Client: The target is a polymerase beta nucleotidyltransferase domain-containing protein from Prevotellaceae, and the binder is a minibinder of 83 residues.
Target sequence: MAEFGIEDEYMEELLDILRQLPEIEQAVVYGSRARGDYHRTSDIDLLLYGEKLTDEVVSTLRTKLYYSRIPYLFDLNIFDNLTNPTFINNVKRDGKVLYSR
Starting binder, the first template: MTLDEAVKKLVEVAEEKGKIRIIKAQLEFFPNIEDMKGKLNLYFVKGGVDYDEVEAFIEEMLEDPELYQEFRKRVIAELKKLQ

Predicted complex (target, then binder):
């Protein structure tokens, strides 16, 4: 399945990585991948949710993605760190759940 | 792309995108083209190389692992100089 323009092989690897980090309860795609107006090399914008989610967990996720075979760059944000209301409203409008624990 | 052109391009991408350390580390981590080809495709296309040209060069390295090893070693050496 090529959901969000991510080939099934790489989606499976991404989901496996996310499952390794139980502090990540949900991952939401936003930006061009969620709207459908992405280019082949567009970054994957992920908003991460979790009561125990920390910057340290996100740093671990970033490292796992760097040493994966996934051929995309990721823009990773923690929902609880967001303060810009326009950005938050855009995610509420366009965001699509990629992963739920 | 020729080998010389490909080495120069990836080094340029690494410098321009501020990814010298991570691209070097990825090349060191992935000694086989099969595991690195997706990231190389990404980096070359972000560097402005035509899709068909990138695919052709990656296919050459898939068919000739020694070409990949030479490419890999040269890029690692150039990036080490820039760290």
């Amino acid at each position: 399945m090529a959901e969000f323009g991510i080939e099934d092989e790489y989606m499976e690897e991404l989901l496996d990585i996310l499952r390794q980090l139980p502090e990540i309860e949900q991952a939401v795609v936003y930006g061009s991948r969620a709207r459908g107006d992405y280019h082949r090399t567009s970054d994957i914008d992920l908003l991460l949710y979790g009561e125990k989610l920390t910057d340290e967990v996100v740093s671990t996720l970033r490292t796992k993605l760097y040493y994966s075979r996934i051929p995309y760059l990721f823009d990773l944000n923690i929902f609880d760190n967001l303060t810009n209301p326009t950005f938050i409203n855009n995610v509420k409008r366009d965001g699509k759940v990629l992963y739920s624990r | 792309m020729t080998l010389d052109e490909a080495v120069k391009k990836l080094v340029e991408v690494a410098e321009e995108k501020g990814k010298i350390r991570i691209i070097k580390a990825q090349l060191e981590f992935f000694p086989n083209i099969e595991d690195m080809k997706g990231k190389l495709n990404l980096y070359f296309v972000k560097g402005g190389v035509d899709y068909d040209e990138v695919e052709a060069f990656i296919e050459e390295m898939l068919e000739d692992p020694e070409l990949y090893q030479e490419f890999r070693k040269r890029v690692i050496a150039e990036l080490k100089k820039l760290q």
Everything discussed here is computed, since a model predicts the structures and its view of each interface, not a bench assay, settles every verdict. The first variant carries two replacements in the binder, F29Y on helix 2 and L42N on helix 3. What do they do?

Consultant: Together they are predicted to improve binding by a wide margin, so both enter the template. Y29 keeps the contact that F29 made with the target's Y67. At position 42, leucine lies against target T41, P71, Y72 and L73; asparagine touches only T41 and P71 but adds a hydrogen bond to the backbone of P71. A likely reason is that a polar side chain can satisfy exposed backbone there, though the pair is not separated. The binder's K39 also gains contact with P71.

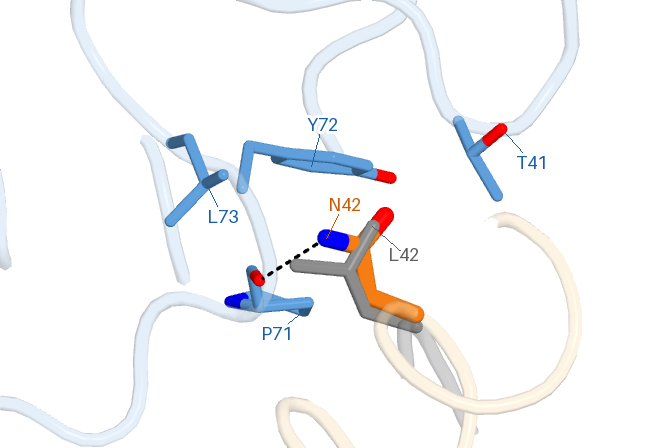
L42N in the binder, with the old side chain gray, the new one orange, and target residues T41, P71, Y72 and L73 blue. The close-ups each come from a single predicted structure, whose polar contacts are dashed; some don't hold up in repeat predictions, and the text doesn't count them.

Client: Next come E15Q on helix 1, P31K in the loop after helix 2, and Y51W on helix 4.

Consultant: This variant is predicted to improve binding again, by a plain but smaller step, and it becomes the template. Only position 51 meets the target: tryptophan rests against R40, as tyrosine did. A larger aromatic surface beside the arginine may help, but positions 15 and 31 have no steady target contact before or after, so the contacts cannot divide the credit. One contact is lost, the salt bridge between the binder's E55 and target R40.

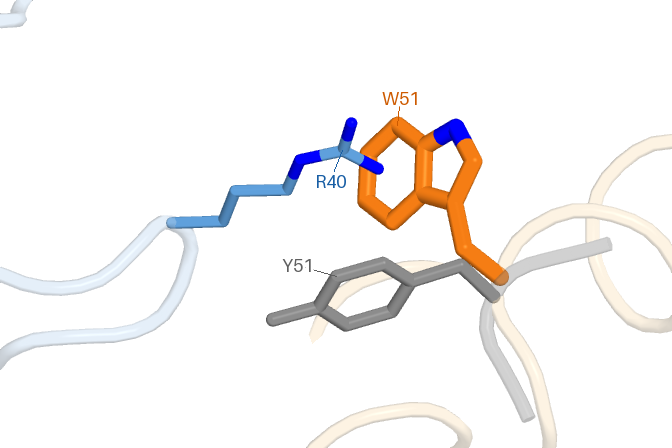
Y51W in the binder, shown beside target R40.

Client: What about Y29W on helix 2 with D35E and V45F on helix 3?

Consultant: The trio is predicted to impair binding severely, and the template stays as it is. Locally, little looks broken. W29 still covers target Y67, E35 keeps its contact with target R69 and forms a salt bridge to it, and F45 still touches target T41. The binder's K19 even gains a hydrogen bond to Y66. Against that, N42 loses P71 and K46 loses its packing against T41. Three enlarged side chains may crowd the interface, but the contacts do not show which one matters.

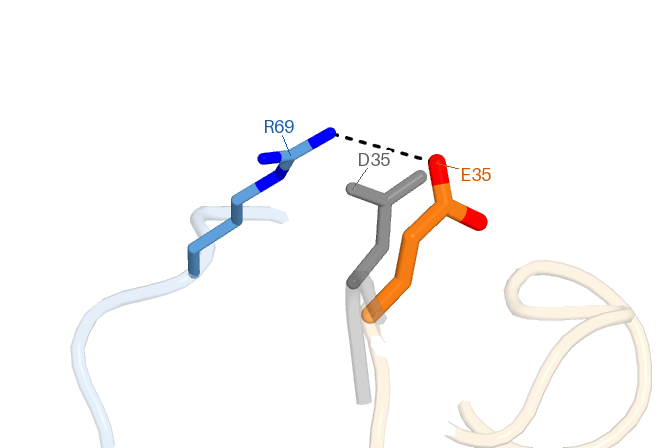
D35E in the binder, shown beside target R69.

Client: Two more on helix 3, then: Y43M and K46R.

Consultant: Binding is predicted to suffer heavily, so neither is carried forward. Y43 has only a marginal contact with target L73, and M43 has none. K46 is busier: it bonds to the backbone of T41, forms a salt bridge with D43, and lies against T41 and L73. R46 keeps all of that except L73. Since the charge is unchanged, arginine's greater bulk may be what fits poorly, but that is tentative. Nearby, K19 loses L73, K39 loses P71, and N42 loses its hydrogen bond to P71.

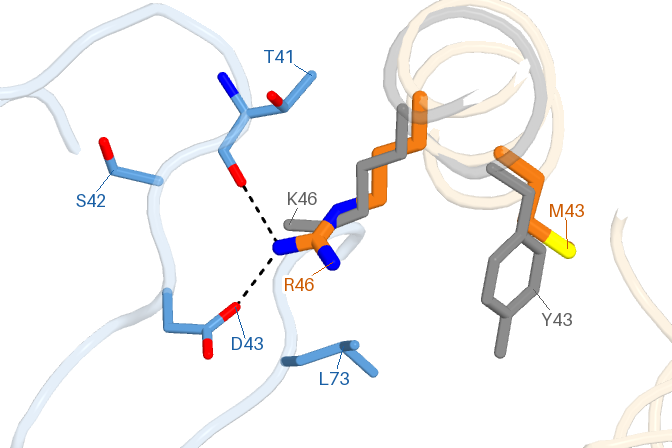
Y43M and K46R in the binder, with target residues T41, S42, D43 and L73.

Client: On helix 2, how does the template take I22D, A25K and Y29F?

Consultant: Badly: the variant is predicted to impair binding by a large margin, and the template is kept. I22 is a greasy side chain against target Y66. D22 still touches Y66 and gains a hydrogen bond to it, while K25 has only a glancing contact with target Y67, where A25 sits snugly. F29 holds on to Y67 just as Y29 does. The probable cost is placing charged groups against a largely aromatic surface, though the three changes are not tested apart.

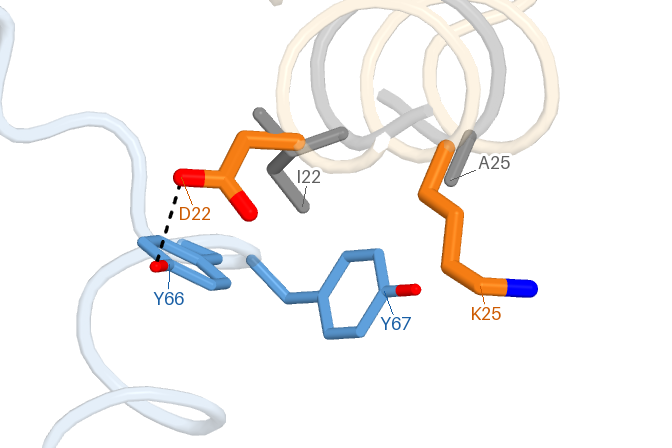
I22D and A25K in the binder, shown beside target residues Y66 and Y67.

Client: Now K19R on helix 2, with V45W and K46D on helix 3.

Consultant: This set, too, is predicted to impair binding strongly, and it is set aside. R19 still lies along target L73, and W45 still meets target T41. The sharpest change is at 46, where lysine's salt bridge with target D43 disappears. D46 keeps a hydrogen bond to T41 and contact with it, but loses L73. An acid facing another acid should be repelled, which is a plausible part of the loss. Elsewhere, K39 gives up its hydrogen bond to the backbone of L65, and N42 its contact with P71.

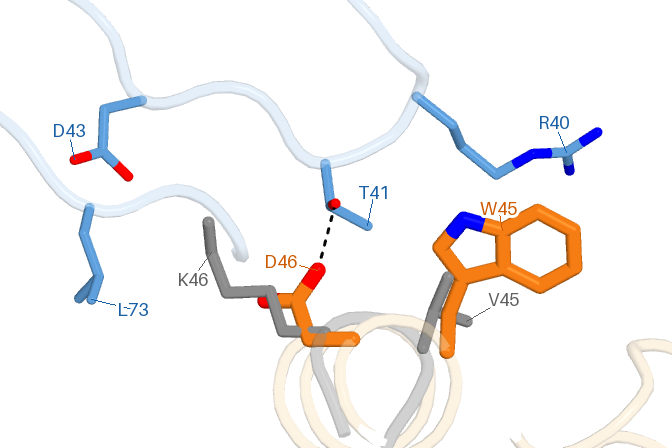
V45W and K46D in the binder, with target residues R40, T41, D43 and L73.

Client: Try F30K, in the loop after helix 2, with K39V on helix 3.

Consultant: The pair is predicted to impair binding drastically, so the template does not change. In the template, F30 covers target Y67, while K39 hydrogen-bonds to the backbone of L65, S68 and I70 and rests on P71. The model does not place the variant reliably, so no new contacts can be read. Valine's side chain cannot form hydrogen bonds, which would leave K39's partners unsatisfied, but F30K may contribute as well.

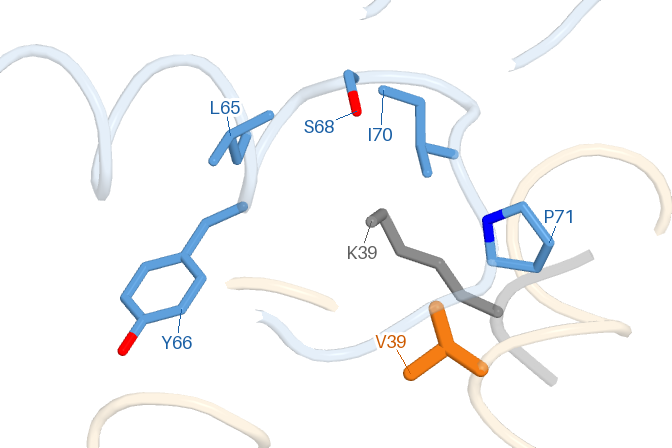
K39V in the binder, with target residues L65, Y66, S68, I70 and P71.

Client: And Y29L on helix 2, with E34R and N42E on helix 3?

Consultant: Another large predicted loss of binding, and nothing is carried forward. Again the model gives no dependable placement, so the new contacts are unknown. What is at risk is clear from the template: Y29 against target Y67, and N42 against T41 and P71 with its bond to the P71 backbone. E34 has no steady target contact. Leucine removes an aromatic ring and glutamate adds a negative charge; either could hurt, and the variant cannot say which.

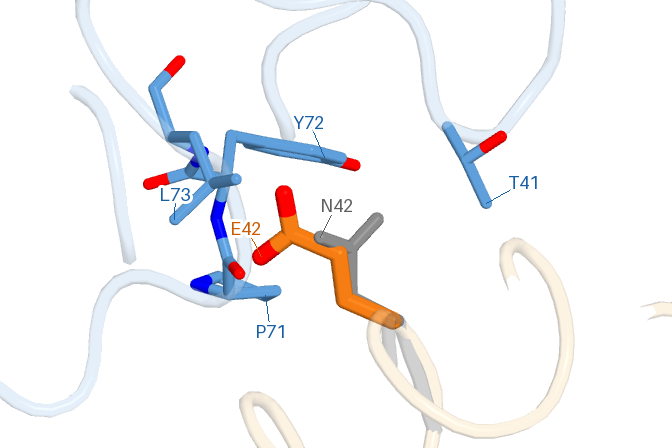
N42E in the binder, laid onto the earlier design's pose beside target residues T41, P71, Y72 and L73.

Client: The next variant combines K19L on helix 2, V45G on helix 3 and E60R on helix 4.

Consultant: It is predicted to improve binding, a plain gain, and all three replacements join the template. L19 takes over K19's place against target L73, and matching one greasy side chain with another is a reasonable explanation. G45 has little more than a trace of V45's contact with target T41, and position 60 has no steady contact either way. N42 trades T41 for Y72. The share due to each replacement remains open.

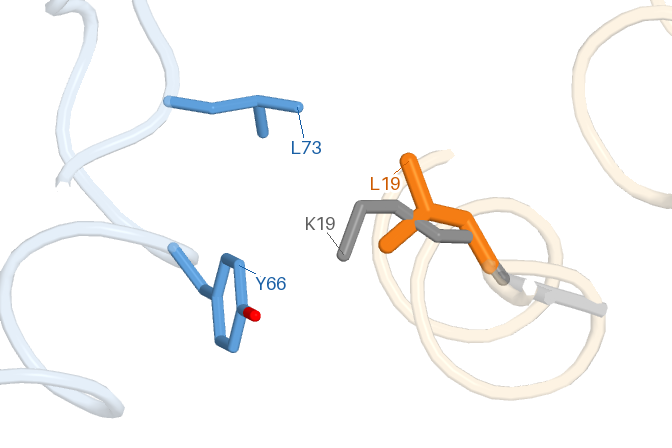
K19L in the binder, shown beside target residues Y66 and L73.

Client: From that template, consider I22L and A25G on helix 2, plus W51F on helix 4.

Consultant: Predicted binding is about the same, so the template stands. L22 covers target Y66 as I22 does, G25 keeps the same faint contact with Y67 as A25, and F51 still lies on R40. Each swap preserves the general character of its side chain, which fits the flat result. Two hydrogen bonds appear, from K39 to the backbone of Y66 and from N41 to R40, without a visible benefit.

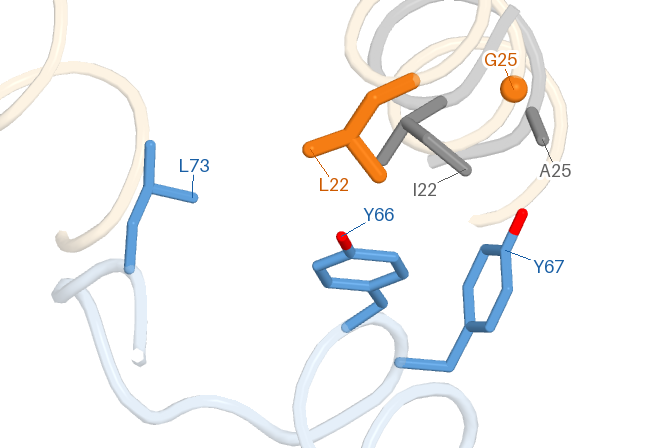
I22L and A25G in the binder, with target residues Y66, Y67 and L73.

Client: What follows from Q26H on helix 2 and K39M on helix 3?

Consultant: A steep predicted loss of binding; the template remains. H26 preserves Q26's hydrogen bond to the backbone of target Y66. M39 touches P71 and Y72 but loses all three of K39's backbone hydrogen bonds, to L65, S68 and I70. Methionine offers length without a charged, hydrogen-bonding end, the likelier source of trouble, though Q26H is not cleared. N42 also loses Y72, and K46 loses L73.

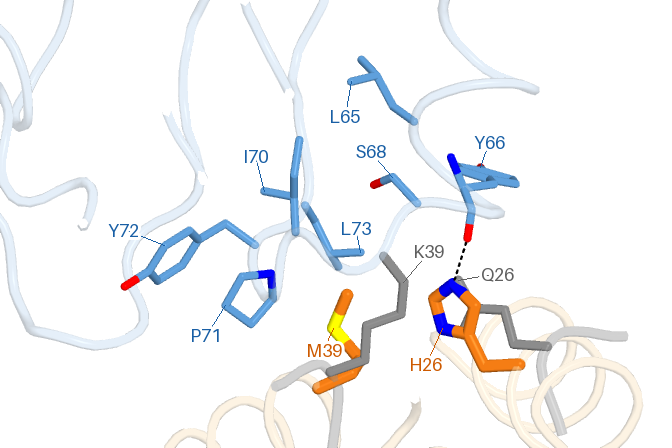
Q26H and K39M in the binder, with target residues L65, Y66, S68, I70, P71, Y72 and L73.

Client: How about K46L on helix 3 with W51H on helix 4?

Consultant: The two together leave predicted binding roughly level, and the template is retained. L46 still touches target T41, but the bond to its backbone, the salt bridge with D43 and the contact with L73 all go. H51 stays against R40 and adds a hydrogen bond to it, as does N41. Those new bonds may offset the loss at 46, so the salt bridge looks helpful at most, not indispensable.

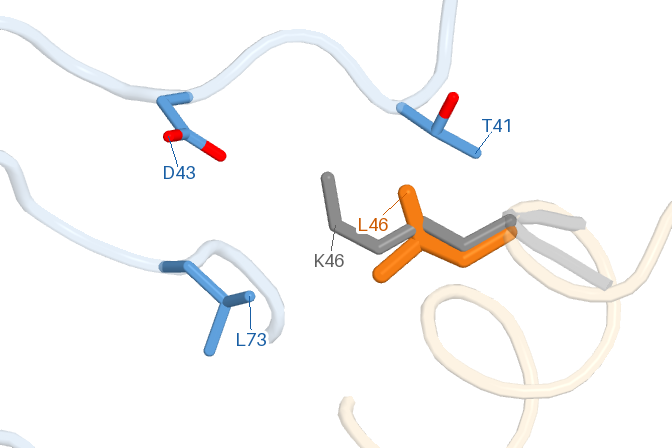
K46L in the binder, with target residues T41, D43 and L73.

Client: Then I22F on helix 2 and F30G in the loop that follows it.

Consultant: They are predicted to impair binding by a large margin, and the template is unchanged. F22 actually gains ground, reaching target L73 as well as Y66, with a hydrogen bond from its own backbone to Y66. G30, by contrast, has no steady target contact where F30 covers Y67. Losing that nonpolar side chain is a sensible suspect. K39 also drops its bonds to the backbone of L65 and I70 while gaining one to Y66, and N42 loses Y72.

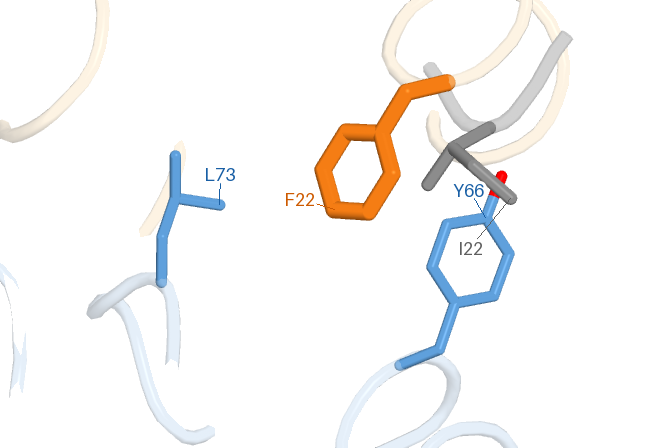
I22F in the binder, shown beside target residues Y66 and L73.

Client: Next, L19A on helix 2, F30Y in the loop and E34M on helix 3.

Consultant: Predicted binding falls far below the template's, so none of the three is kept. A19 is too short to hold L19's contact with target L73, a plausible cause. Y30 looks good on paper, covering Y67 and bonding to the backbone of Y67 and S68, and M34, like E34, has no steady contact. Around them, N42, Y43 and W51 gain contacts, while K39 loses its bond to L65. Extra contacts evidently do not guarantee a better prediction.

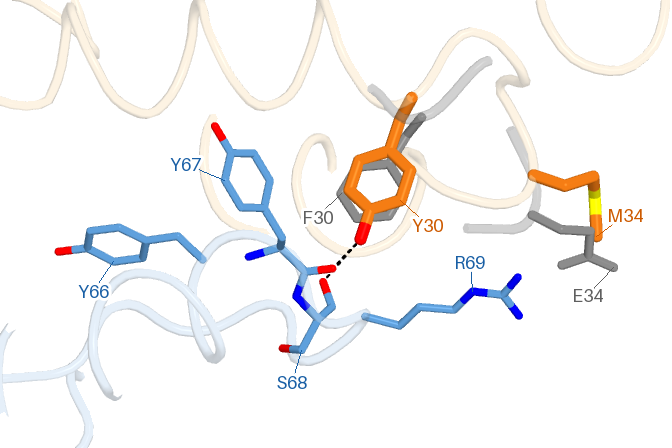
F30Y and E34M in the binder, with target residues Y66, Y67, S68 and R69.

Client: And L19F on helix 2 with G38Y on helix 3?

Consultant: The pair is predicted to impair binding heavily, leaving the template in place. F19 still lies against target L73. G38 only grazes target Y10 and P71, whereas Y38 settles on P71. Meanwhile K39 and N42 both lose their contact with P71, and K39 its bond to L65. A bulky ring replacing glycine probably pushes these neighbors aside, though L19F could share the blame.

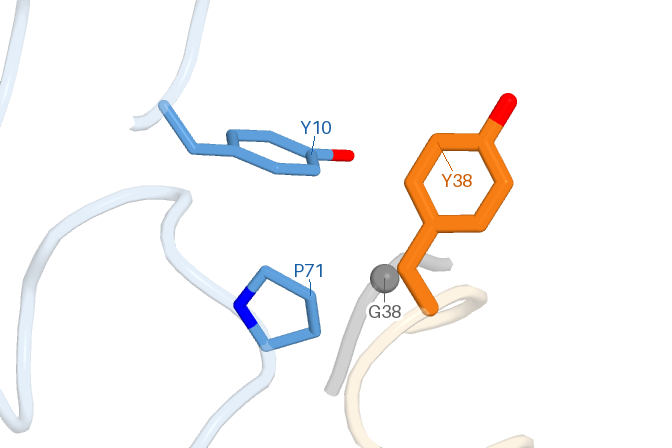
G38Y in the binder, shown beside target residues Y10 and P71.

Client: What of F30M in the loop and W51Y on helix 4?

Consultant: No real change in predicted binding, so the template holds. M30 covers target Y67 as F30 does, and Y51 stays on R40, while N41 gains a hydrogen bond to R40. Both replacements are still sizable side chains suited to their neighbors, which may be why little shifts.

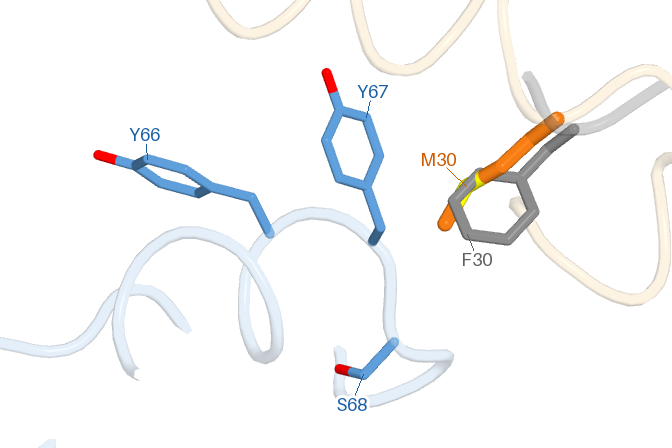
F30M in the binder, with target residues Y66, Y67 and S68.

Client: Which design comes out on top overall?

Consultant: The template formed by K19L, V45G and E60R, on top of the two earlier sets. It is predicted to bind far better than the starting design.
Best design: MTLDEAVKKLVEVAQEKGLIRIIKAQLEYFKNIEDMKGKLNNYFGKGGVDWDEVEAFIERMLEDPELYQEFRKRVIAELKKLQ

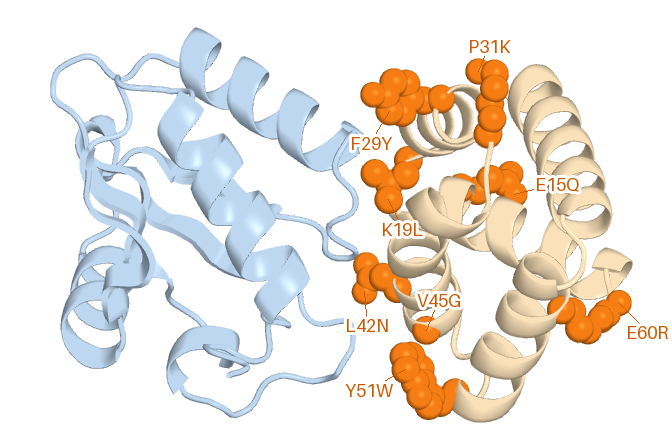
The whole final complex, with the target pale blue, the binder pale orange, and side chains that differ from the start as orange spheres.

Client: What does this target want from a binder?

Consultant: The predictions favor a nonpolar patch bordered by precise polar contacts. On helix 2, leucine at 19 suits target L73, and isoleucine or leucine at 22 suits Y66. Position 25 is best kept small. Tyrosine at 29 and phenylalanine or methionine at 30 cover Y67; glycine or lysine at 30 appears only in variants with large losses.

Helix 3 supplies the polar part. K39 is the position to protect: valine and methionine both coincide with steep losses, and its side chain reaches several backbone groups. N42 pairs with P71, Q26 on helix 2 bonds to the Y66 backbone, and D35 answers the positive charge of R69. At 46 lysine is the safe choice; leucine is tolerated alongside W51H, while aspartate and arginine appear only in losing sets. Glycine at 38 and 45 leaves room, and large aromatics at either accompany losses. On helix 4, position 51 needs a ring against R40, and several kinds serve.

What to avoid is acid near D43, charge against the tyrosines, and bulk where helix 3 runs close. Most replacements were tested in company, so these are leanings, not proofs, and only an experiment can show whether the design binds.